# Mutating a nanobody against RuvA

The target was the Holliday junction branch migration complex subunit RuvA, from the Terrabacteria group.

Target sequence: MIYGLKGIVTKQTATTIVLDVRGVYYEVKVPSVPQQQQFSELFLYTYQVIREDEHYLVGFLSLEEKSLFTELLNVSGIGPKTALGIMTATTPERFLQAVTSEELSYLKKLPGVGPKGASQIILDLKGKLQTDTSKGLNPYEQEVTLGLQSLGFKKSEITKVLKKVSNKSLDANELLRLALSELRR

Starting nanobody, numbered sequentially along the chain: QVQLQESGGGLVQPGGSLRLSCAASGRTGLVLIDSWFRQAPGKEREFVATADILLDALFYADSVQGRFTVSRDNAKNTVYLQMNSLKPEDTAVYYCAIEALRGFGIEYEYWGQGTQVTVSS

Predicted structure:
């Protein structure tokens, strides 16, 4: 599995980059291509799309973008082409906010996403990301909740701790420190 | 796009003190580990100090134990290394590193460019 590629950008279109990796030229599909990248060195995190009749690379400037792509592939009815289209129109942070806040109107505007697709995105991803109380959370509380869940803490424990320690003057890292201190009790 | 910038290095006499700072230029995410490393000329990079946020624990290399203290100011998103009782053997380029979580639980490792510390009379 190709995790990433570091090479010289030799060609680009609106949706692809060709990287010269020490004489091997890789064509990589990307959600966005920064202007004036030709002949510069670039590192991309990659994902291999393997289908019965096609094999290609998708590339990302950040792990957050790659993670968003792989999560979108886990949504029923979303394939790699639709996932790439979605990523051209949003960021990982904005997409996460829209899912956790159930912003159906925002999700429906994403390329290749209709009303059914937007509902399916929320159904499939919200269950991984949210408890009943997360709808009232500020952005820092949402970030800390997702971080603690990824570290293996239960949503019920996280909710209780945030209720005890959260206030609006705390940034995400201060809130994380306080939440971990409470969770260790 | 996040960049770490160390500051506070310089020339100091043996027995003196310096405080290194490491500031992030953007959002790092949820910080899990703050670390300091150093590299003397002709040597491999070596561990100096760690603040592990998950363990709520501080770890120090034996060579600096009792002389160096790592800390963080979350409001400024800045990591510090207080270095006391400095010795010529502490002469090195000092690097900060931060491990953080972003997005869907992805761990990122950020490194600074380094700051020179020279301990000589």
């Amino acid at each position: 599995m190709i995790y990433g590629l570091k090479g010289i950008v030799t060609k680009q279109t609106a949706t692809t980059i060709v990287l010269d990796v020490r004489g091997v030229y890789y064509e990589v599909k990307v959600p966005s291509v920064p202007q004036q990248q030709q002949f510069s060195e670039l590192f991309l995190y990659t994902y291999q799309v393997i289908r019965e009749d096609e094999h290609y690379l998708v590339g990302f400037l950040s792990l957050e973008e790659k993670s968003l792509f792989t999560e979108l592939l886990n949504v029923s009815g979303i394939g790699p082409k639709t996932a790439l289209g979605i990523m051209t129109a949003t960021t990982p942070e904005r997409f996460l906010q829209a899912v956790t806040s159930e912003e159906l109107s925002y999700l429906k505007k994403l390329p290749g996403v209709g009303p059914k697709g937007a509902s399916q995105i929320i159904l499939d991803l919200k269950g991984k990301l949210q408890t009943d109380t997360s709808k009232g959370l500020n952005p820092y509380e949402q970030e800390v909740t997702l971080g603690l869940q990824s570290l293996g803490f239960k949503k019920s424990e996280i909710t209780k701790v945030l209720k005890k320690v959260s206030n609006k003057s705390l940034d995400a890292n201060e809130l994380l420190r306080l939440a971990l201190s409470e969770l260790r009790r | 796009q996040v960049q770490l910038q160390e500051s506070g290095g310089g020339l100091v006499q043996p027995g003196g003190s310096l405080r290194l700072s490491c500031a992030a230029s953007g959002r790092t995410g949820l910080v899990l580990i703050d670390s300091w490393f150093r590299q003397a000329p002709g040597k491999e990079r070596e561990f100096v100090a760690t603040a592990d946020i998950l363990l709520d624990a501080l770890f120090y290399a034996d060579s600096v134990q009792g002389r160096f203290t790592v800390s963080r100011d979350n409001a400024k998103n800045t990591v510090y290394l207080q270095m006391n009782s400095l010795k010529p053997e502490d002469t090195a380029v000092y690097y900060c590193a931060i491990e953080a979580l972003r997005g869907f639980g992805i761990e990122y490792e950020y490194w600074g460019q380094g700051t020179q510390v020279t301990v000589s009379s």

None of these binders was made or tested; every structure and outcome was computed.

## Ile106Gly

Ile106Gly, applied to the starting design, yielded a far looser predicted binder. In the binder's CDR3, Ile106 had rested against the target's helical residues Leu63 and Ser67, and the variant could not be placed reliably. Glycine removes the side chain and frees the backbone, so both lost packing and a floppier loop may have contributed.

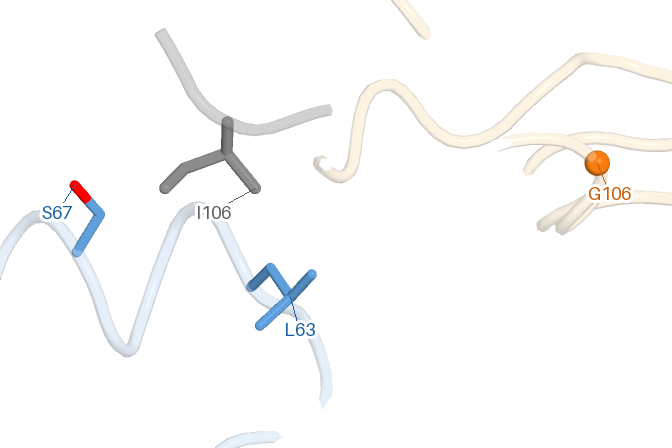
Ile106Gly on the earlier pose, with the old side chain gray, the new residue orange, and target Leu63 and Ser67 blue. Each close-up shows one of several predicted models, with close polar atoms joined by dashes; a bond that most other predictions lack is treated as absent in the text.

## Leu101Ser

The modelled grip of the Leu101Ser variant loosened sharply relative to the start. Leu101, also in CDR3, had lain against target Gly147 and Leu151. A glycine leaves room on a helix surface for a partner's side chain, and serine was probably too short and polar to fill it, though no trustworthy complex emerged to show this.

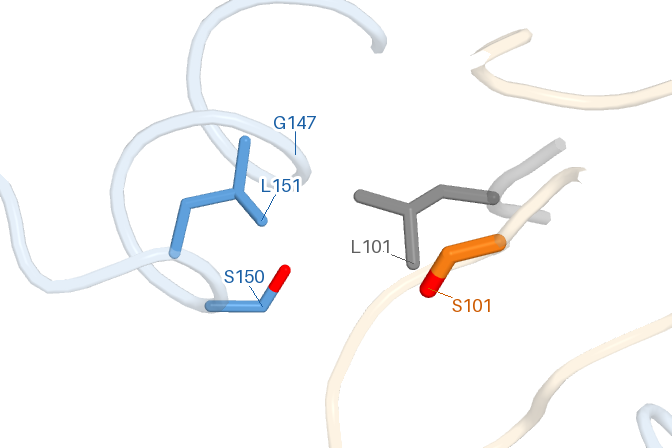
Leu101Ser on the earlier pose, beside target Gly147, Ser150 and Leu151.

## Leu54Thr/Leu101Lys

For Leu54Thr/Leu101Lys, the computed verdict was a large loss, with no dependable pose. The binder's Leu54, in CDR2, had touched target Leu151 and Leu180 while its backbone hydrogen-bonded to Arg184. Both mutated leucines had therefore leaned on target Leu151. Polar or charged replacements plausibly suited that greasy patch poorly, but the damage could not be divided between them.

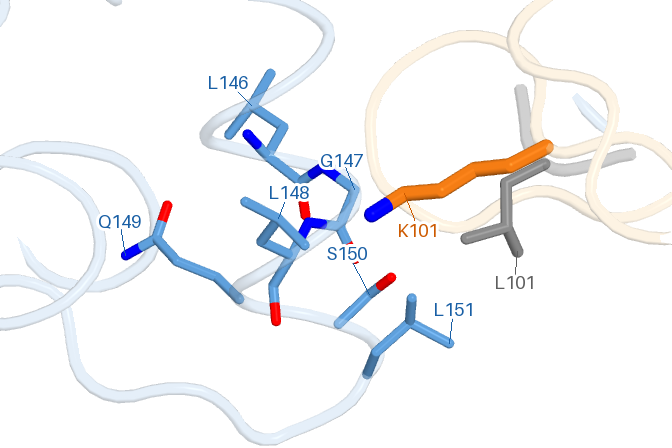
Leu101Lys on the earlier pose, along target residues Leu146 to Leu151.

## Arg102Glu

The predicted consequence of Arg102Glu for complex formation was a loss. Arg102 in CDR3 had formed a salt bridge with target Glu64. The variant's placement was uncertain, but reversing the charge would be expected to turn that attraction into repulsion.

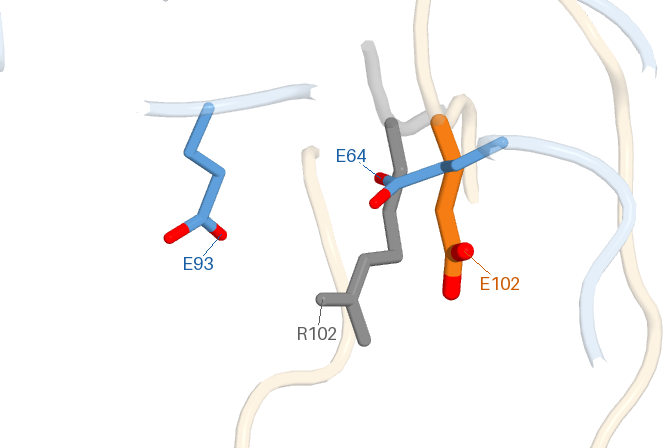
Arg102Glu on the earlier pose, near target Glu64 and Glu93.

## Gly29Ala

Given Gly29Ala, the variant was expected to fall short of the starting design in binding. The backbone of Gly29, in CDR1, had hydrogen-bonded to target Asn173, and with alanine no convincing pose appeared. Glycine fits tight spaces and permits unusual backbone angles; even a methyl group may have interfered with either role.

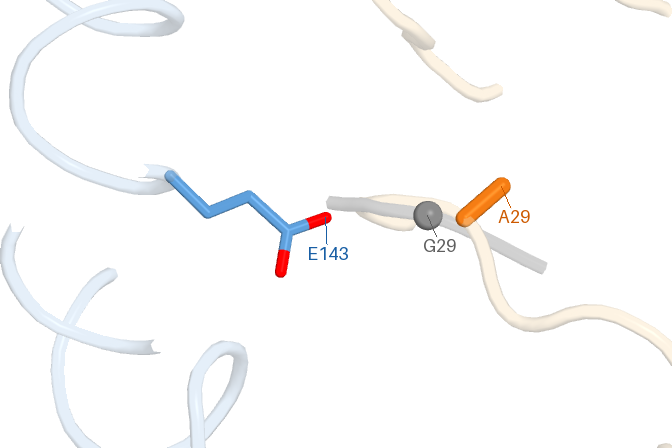
Gly29Ala on the earlier pose, near target Glu143.

## Leu30Gln

Honestly, the Leu30Gln mutant looked like a long step backward in the predictions. Leu30 in CDR1 had nestled among target Glu143, Val144, Ala172 and Leu176. Glutamine gave no reliable complex, perhaps because its amide would have to shed water to enter a mostly nonpolar site. The starting nanobody remained the best design so far.

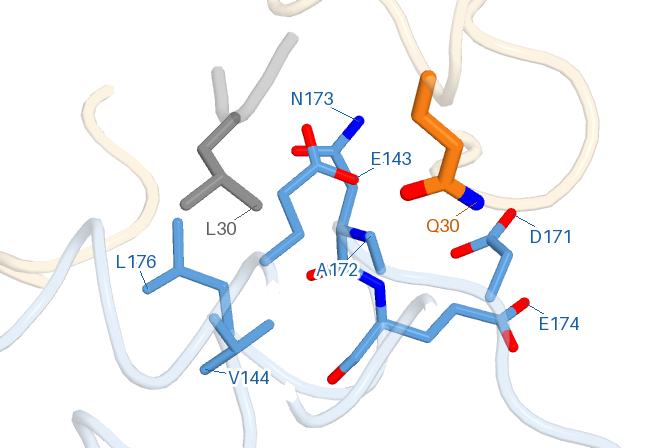
Leu30Gln on the earlier pose, among target Glu143, Val144, Ala172 and Leu176.

## Val31Thr

Val31Thr yielded a tighter predicted binder and was carried forward. Valine, in CDR1, had both packed against target Asn173 and hydrogen-bonded to it through the backbone. Threonine, similar in shape but more polar, kept only the backbone bond, so the local contacts did not explain the gain.

Farther away, the binder's Phe104 picked up target Phe95, Val99 and Leu125. Meanwhile, binder Arg102 lost its salt bridge to target Glu64, and binder Ile106 and Tyr108 lost their packing and hydrogen bond, respectively, with target Leu63. Better burial of the Phe104 ring may have outweighed those losses.

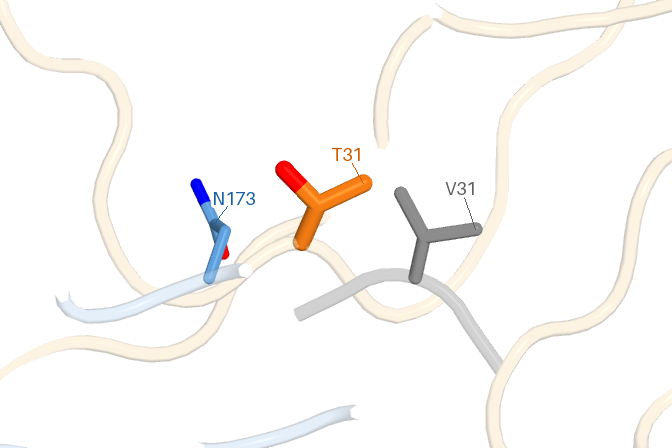
Val31Thr beside target Asn173.

## Gly29Leu

With Gly29Leu added to the Val31Thr design, the computed grip loosened greatly. Binder Gly29 had again offered its backbone to target Asn173, and the variant found no credible pose. Alanine and leucine had now both fared poorly, suggesting that this part of CDR1 needed glycine's small size or flexibility.

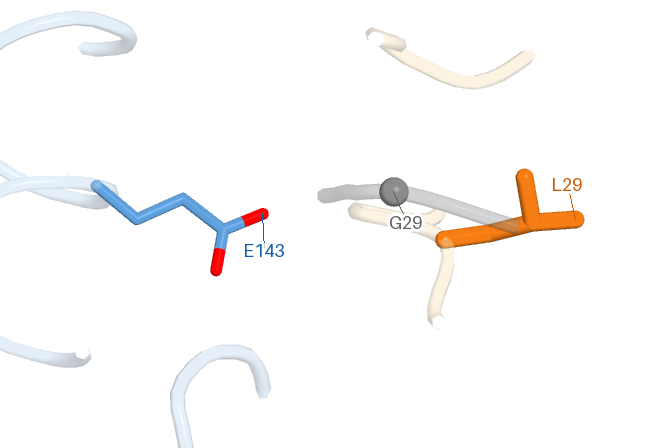
Gly29Leu on the earlier pose, near target Glu143.

## Leu101Trp

The verdict on Leu101Trp was a heavy loss in predicted binding. Leucine's fit against target Gly147 and Leu151 gave way to an uncertain placement. Tryptophan is hydrophobic too, but much larger and more rigid. Taken with the serine and lysine variants, this suggested that the site called for moderate size as well as nonpolar character.

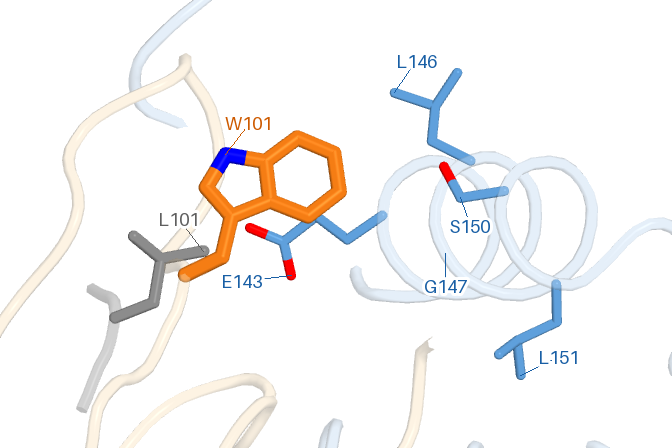
Leu101Trp with target Glu143, Leu146, Gly147, Ser150 and Leu151.

## Tyr108Phe

Tyr108Phe brought a predicted gain in complex formation, making Val31Thr/Tyr108Phe the best design so far. In the preceding design, this CDR3 tyrosine had touched only target Glu64. Phenylalanine kept that contact and also reached Pro92 and Glu93. The hydroxyl had no hydrogen-bond partner on the target by then, and removing it may have let the ring settle more snugly.

Elsewhere, binder Glu99 met target Leu63, binder Arg102 met target Leu96, and the backbone of binder Glu109 bonded to target Glu64. Binder Ile53 gave up its backbone bond to target Arg184.

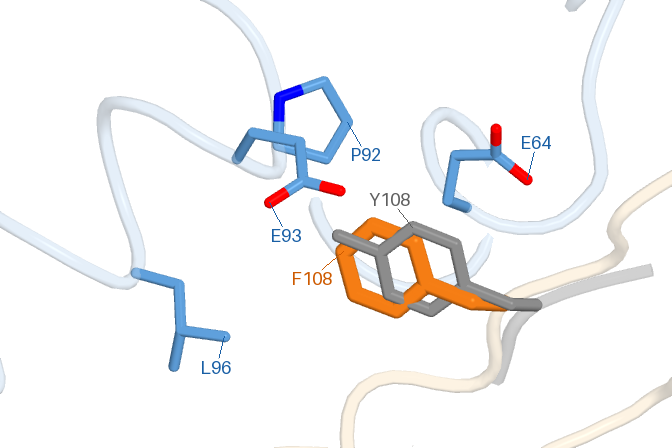
Tyr108Phe with target Glu64, Pro92, Glu93 and Leu96.

## Phe108Tyr/Tyr110Met

Given Phe108Tyr/Tyr110Met, the variant was expected to bind less well than the best design so far. The restored tyrosine kept target Glu64 but lost Pro92 and Glu93, while binder position 110 made no lasting contact with either side chain.

Binder Ile53 and Arg102 recovered their links to target Arg184 and Glu64, respectively, but binder Thr31 lost a hydrogen bond to target Asn173, and framework Asn74 lost target Asn173 and Glu174. The result fitted a preference for Phe108, although a cost from Met110 could not be excluded.

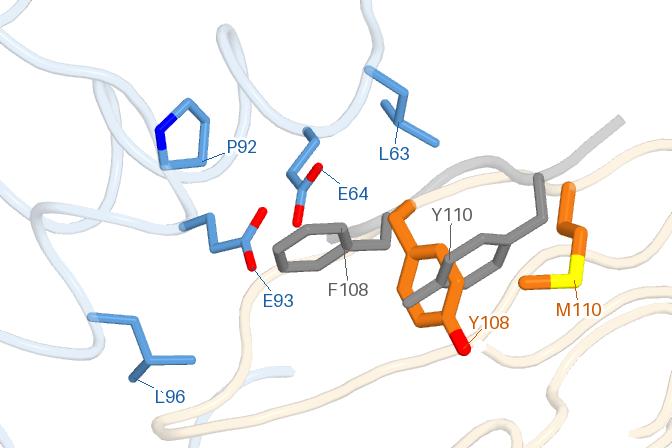
Phe108Tyr/Tyr110Met with target Leu63, Glu64, Pro92, Glu93 and Leu96.

## Leu30Tyr

The Leu30Tyr mutant looked like a serious setback for modelled binding, and its pose was unresolved. The site that leucine had occupied, between target Glu143, Val144, Ala172 and Leu176, had now accepted neither glutamine nor tyrosine. A compact aliphatic side chain seemed to suit it better than a polar group or a bulky ring.

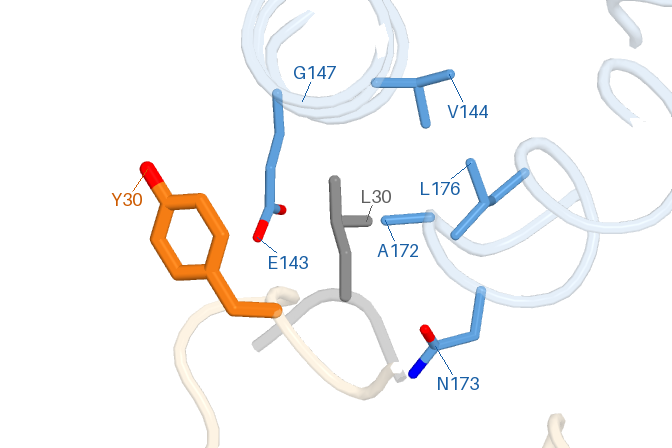
Leu30Tyr on the earlier pose, among target Glu143, Val144, Ala172 and Leu176.

## Phe108Val

Phe108Val yielded a much looser predicted binder, without a dependable structure. The binder's phenylalanine had spanned target Glu64, Pro92 and Glu93. Valine preserved the nonpolar character but probably lacked the reach and flat face needed to cover that surface.

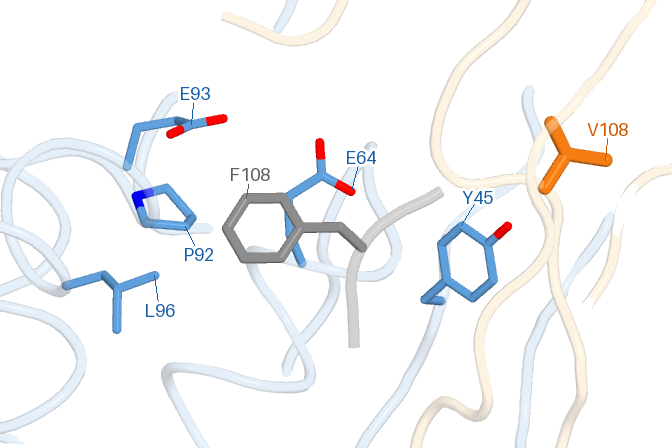
Phe108Val on the earlier pose, near target Tyr45, Glu64, Pro92, Glu93 and Leu96.

## Arg27Pro

The predicted grip of the Arg27Pro variant slackened drastically. In the best design so far, Arg27 of CDR1 had formed a salt bridge with target Glu143. Proline removes the charge and also constrains the backbone, and with no reliable complex, either explanation remained open.

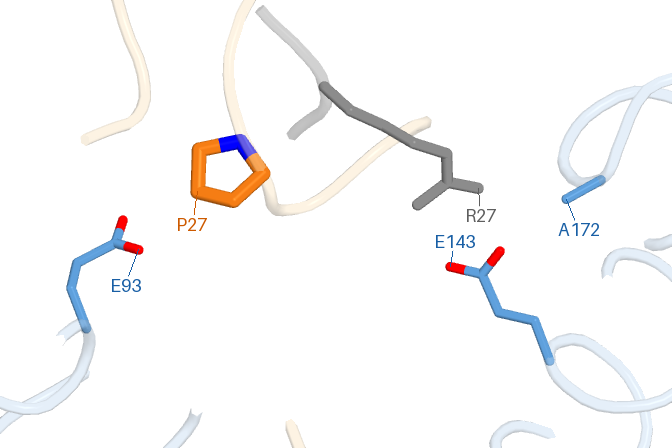
Arg27Pro on the earlier pose, near target Glu93, Glu143 and Ala172.

## Arg27Gln/Ile53Phe

For Arg27Gln/Ile53Phe, the computed verdict was a large loss, with the binder's placement in doubt. Neutral glutamine could not preserve the salt bridge to target Glu143. Ile53, in CDR2, had only grazed target Leu180 and Arg184, and a ring might have crowded that edge. Neither mutation was tried alone, so neither could take the blame.

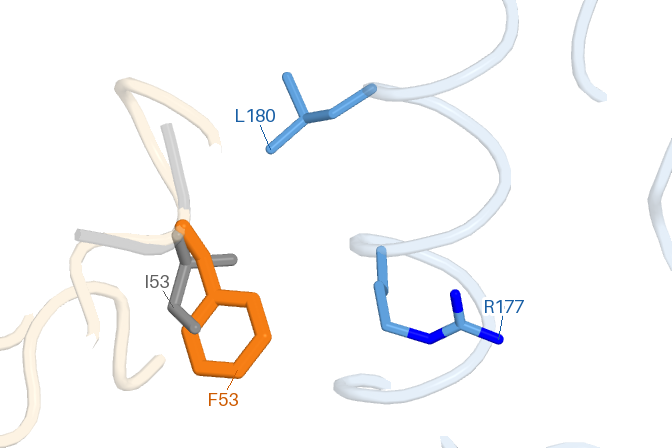
Ile53Phe on the earlier pose, near target Arg177 and Leu180.

## Thr28Ser/Phe108Val

The consequence of Thr28Ser/Phe108Val was a steep fall in predicted binding, again with no convincing pose. Thr28 in CDR1 had held no persistent target contact, whereas binder Phe108 had covered target Glu64, Pro92 and Glu93. Phe108Val had been very damaging alone, so it probably sufficed here, and serine did not rescue it.

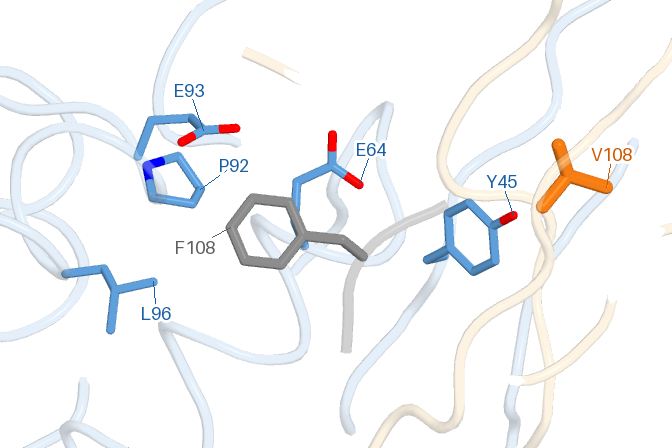
Phe108Val from the double mutant on the earlier pose, near target Glu64, Pro92 and Glu93.

## Thr31Ile/Glu107Met

Given Thr31Ile/Glu107Met, the variant was expected to surpass the best design so far in binding, and both mutations were kept. By this stage, binder Thr31 had hydrogen-bonded to target Asn173 through both backbone and side chain. Isoleucine retained the backbone bond and replaced the other with packing. In CDR3, Met107 did what glutamate had done: it lay against target Leu63, paired backbone to backbone with Glu64, and made a backbone hydrogen bond to Ser67.

Binder Ile53 and Asn74 gained contacts with target Arg177, although binder Arg72 also came near that like charge. Binder Arg27 lost its bridge to target Glu143, and binder Asn74 left target Asn173 and Glu174. Methionine may have suited a nonpolar, acid-flanked spot better than glutamate, but neither mutation's contribution was isolated.

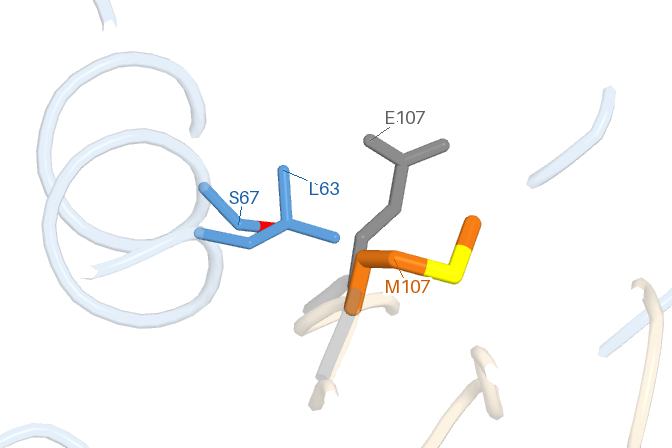
Glu107Met beside target Leu63 and Ser67.

## Val31Ile/Glu107Met/Tyr108Phe

The best design overall carried Val31Ile/Glu107Met/Tyr108Phe. It was predicted to bind far better than the start, and its interface was modelled with confidence.

Final sequence: QVQLQESGGGLVQPGGSLRLSCAASGRTGLILIDSWFRQAPGKEREFVATADILLDALFYADSVQGRFTVSRDNAKNTVYLQMNSLKPEDTAVYYCAIEALRGFGIMFEYWGQGTQVTVSS

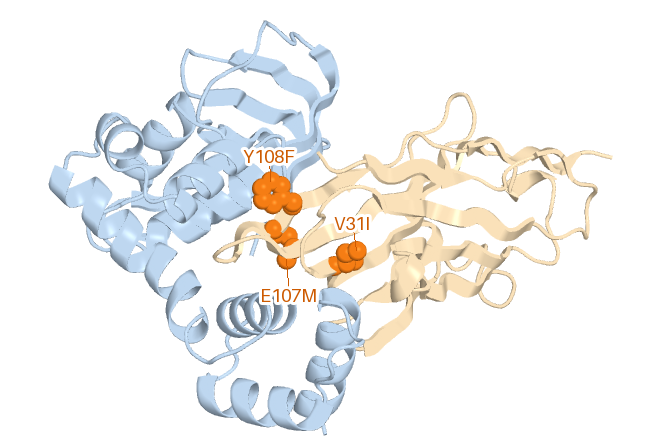
The whole final complex, with the target pale blue, the binder pale orange, and the side chains of Ile31, Met107 and Phe108 as orange spheres.

What did RuvA want from a binder? The predictions favored closely fitted nonpolar side chains on two helical surfaces. On one, binder Leu30 sat by target Val144, Ala172 and Leu176, while binder Leu32, Leu54 and Leu101 gathered around target Leu151. On the other, binder Phe104, never itself mutated, met target Phe95, Leu96, Val99, Leu125 and Leu129, and binder Ile106 lay along target Ser67 and Leu68. At binder position 108, facing target Glu64 and Pro92, phenylalanine did better than tyrosine or valine.

The favored design also made backbone hydrogen bonds from binder Gly29 and Ile31 to target Asn173, and from binder Met107 and Glu109 to target Glu64. Its charges were mostly complementary, with binder Arg102 paired to target Glu93 and binder Asp34 to target Arg177, although individual salt bridges came and went as the design improved.

On the binder, the predictions argued against adding a side chain at Gly29, putting polar or bulky residues at Leu30 or Leu101, shrinking Ile106 or Phe108, placing proline at position 27, or making position 102 acidic. They favored keeping those anchors and making modest changes at positions 31, 107 and 108.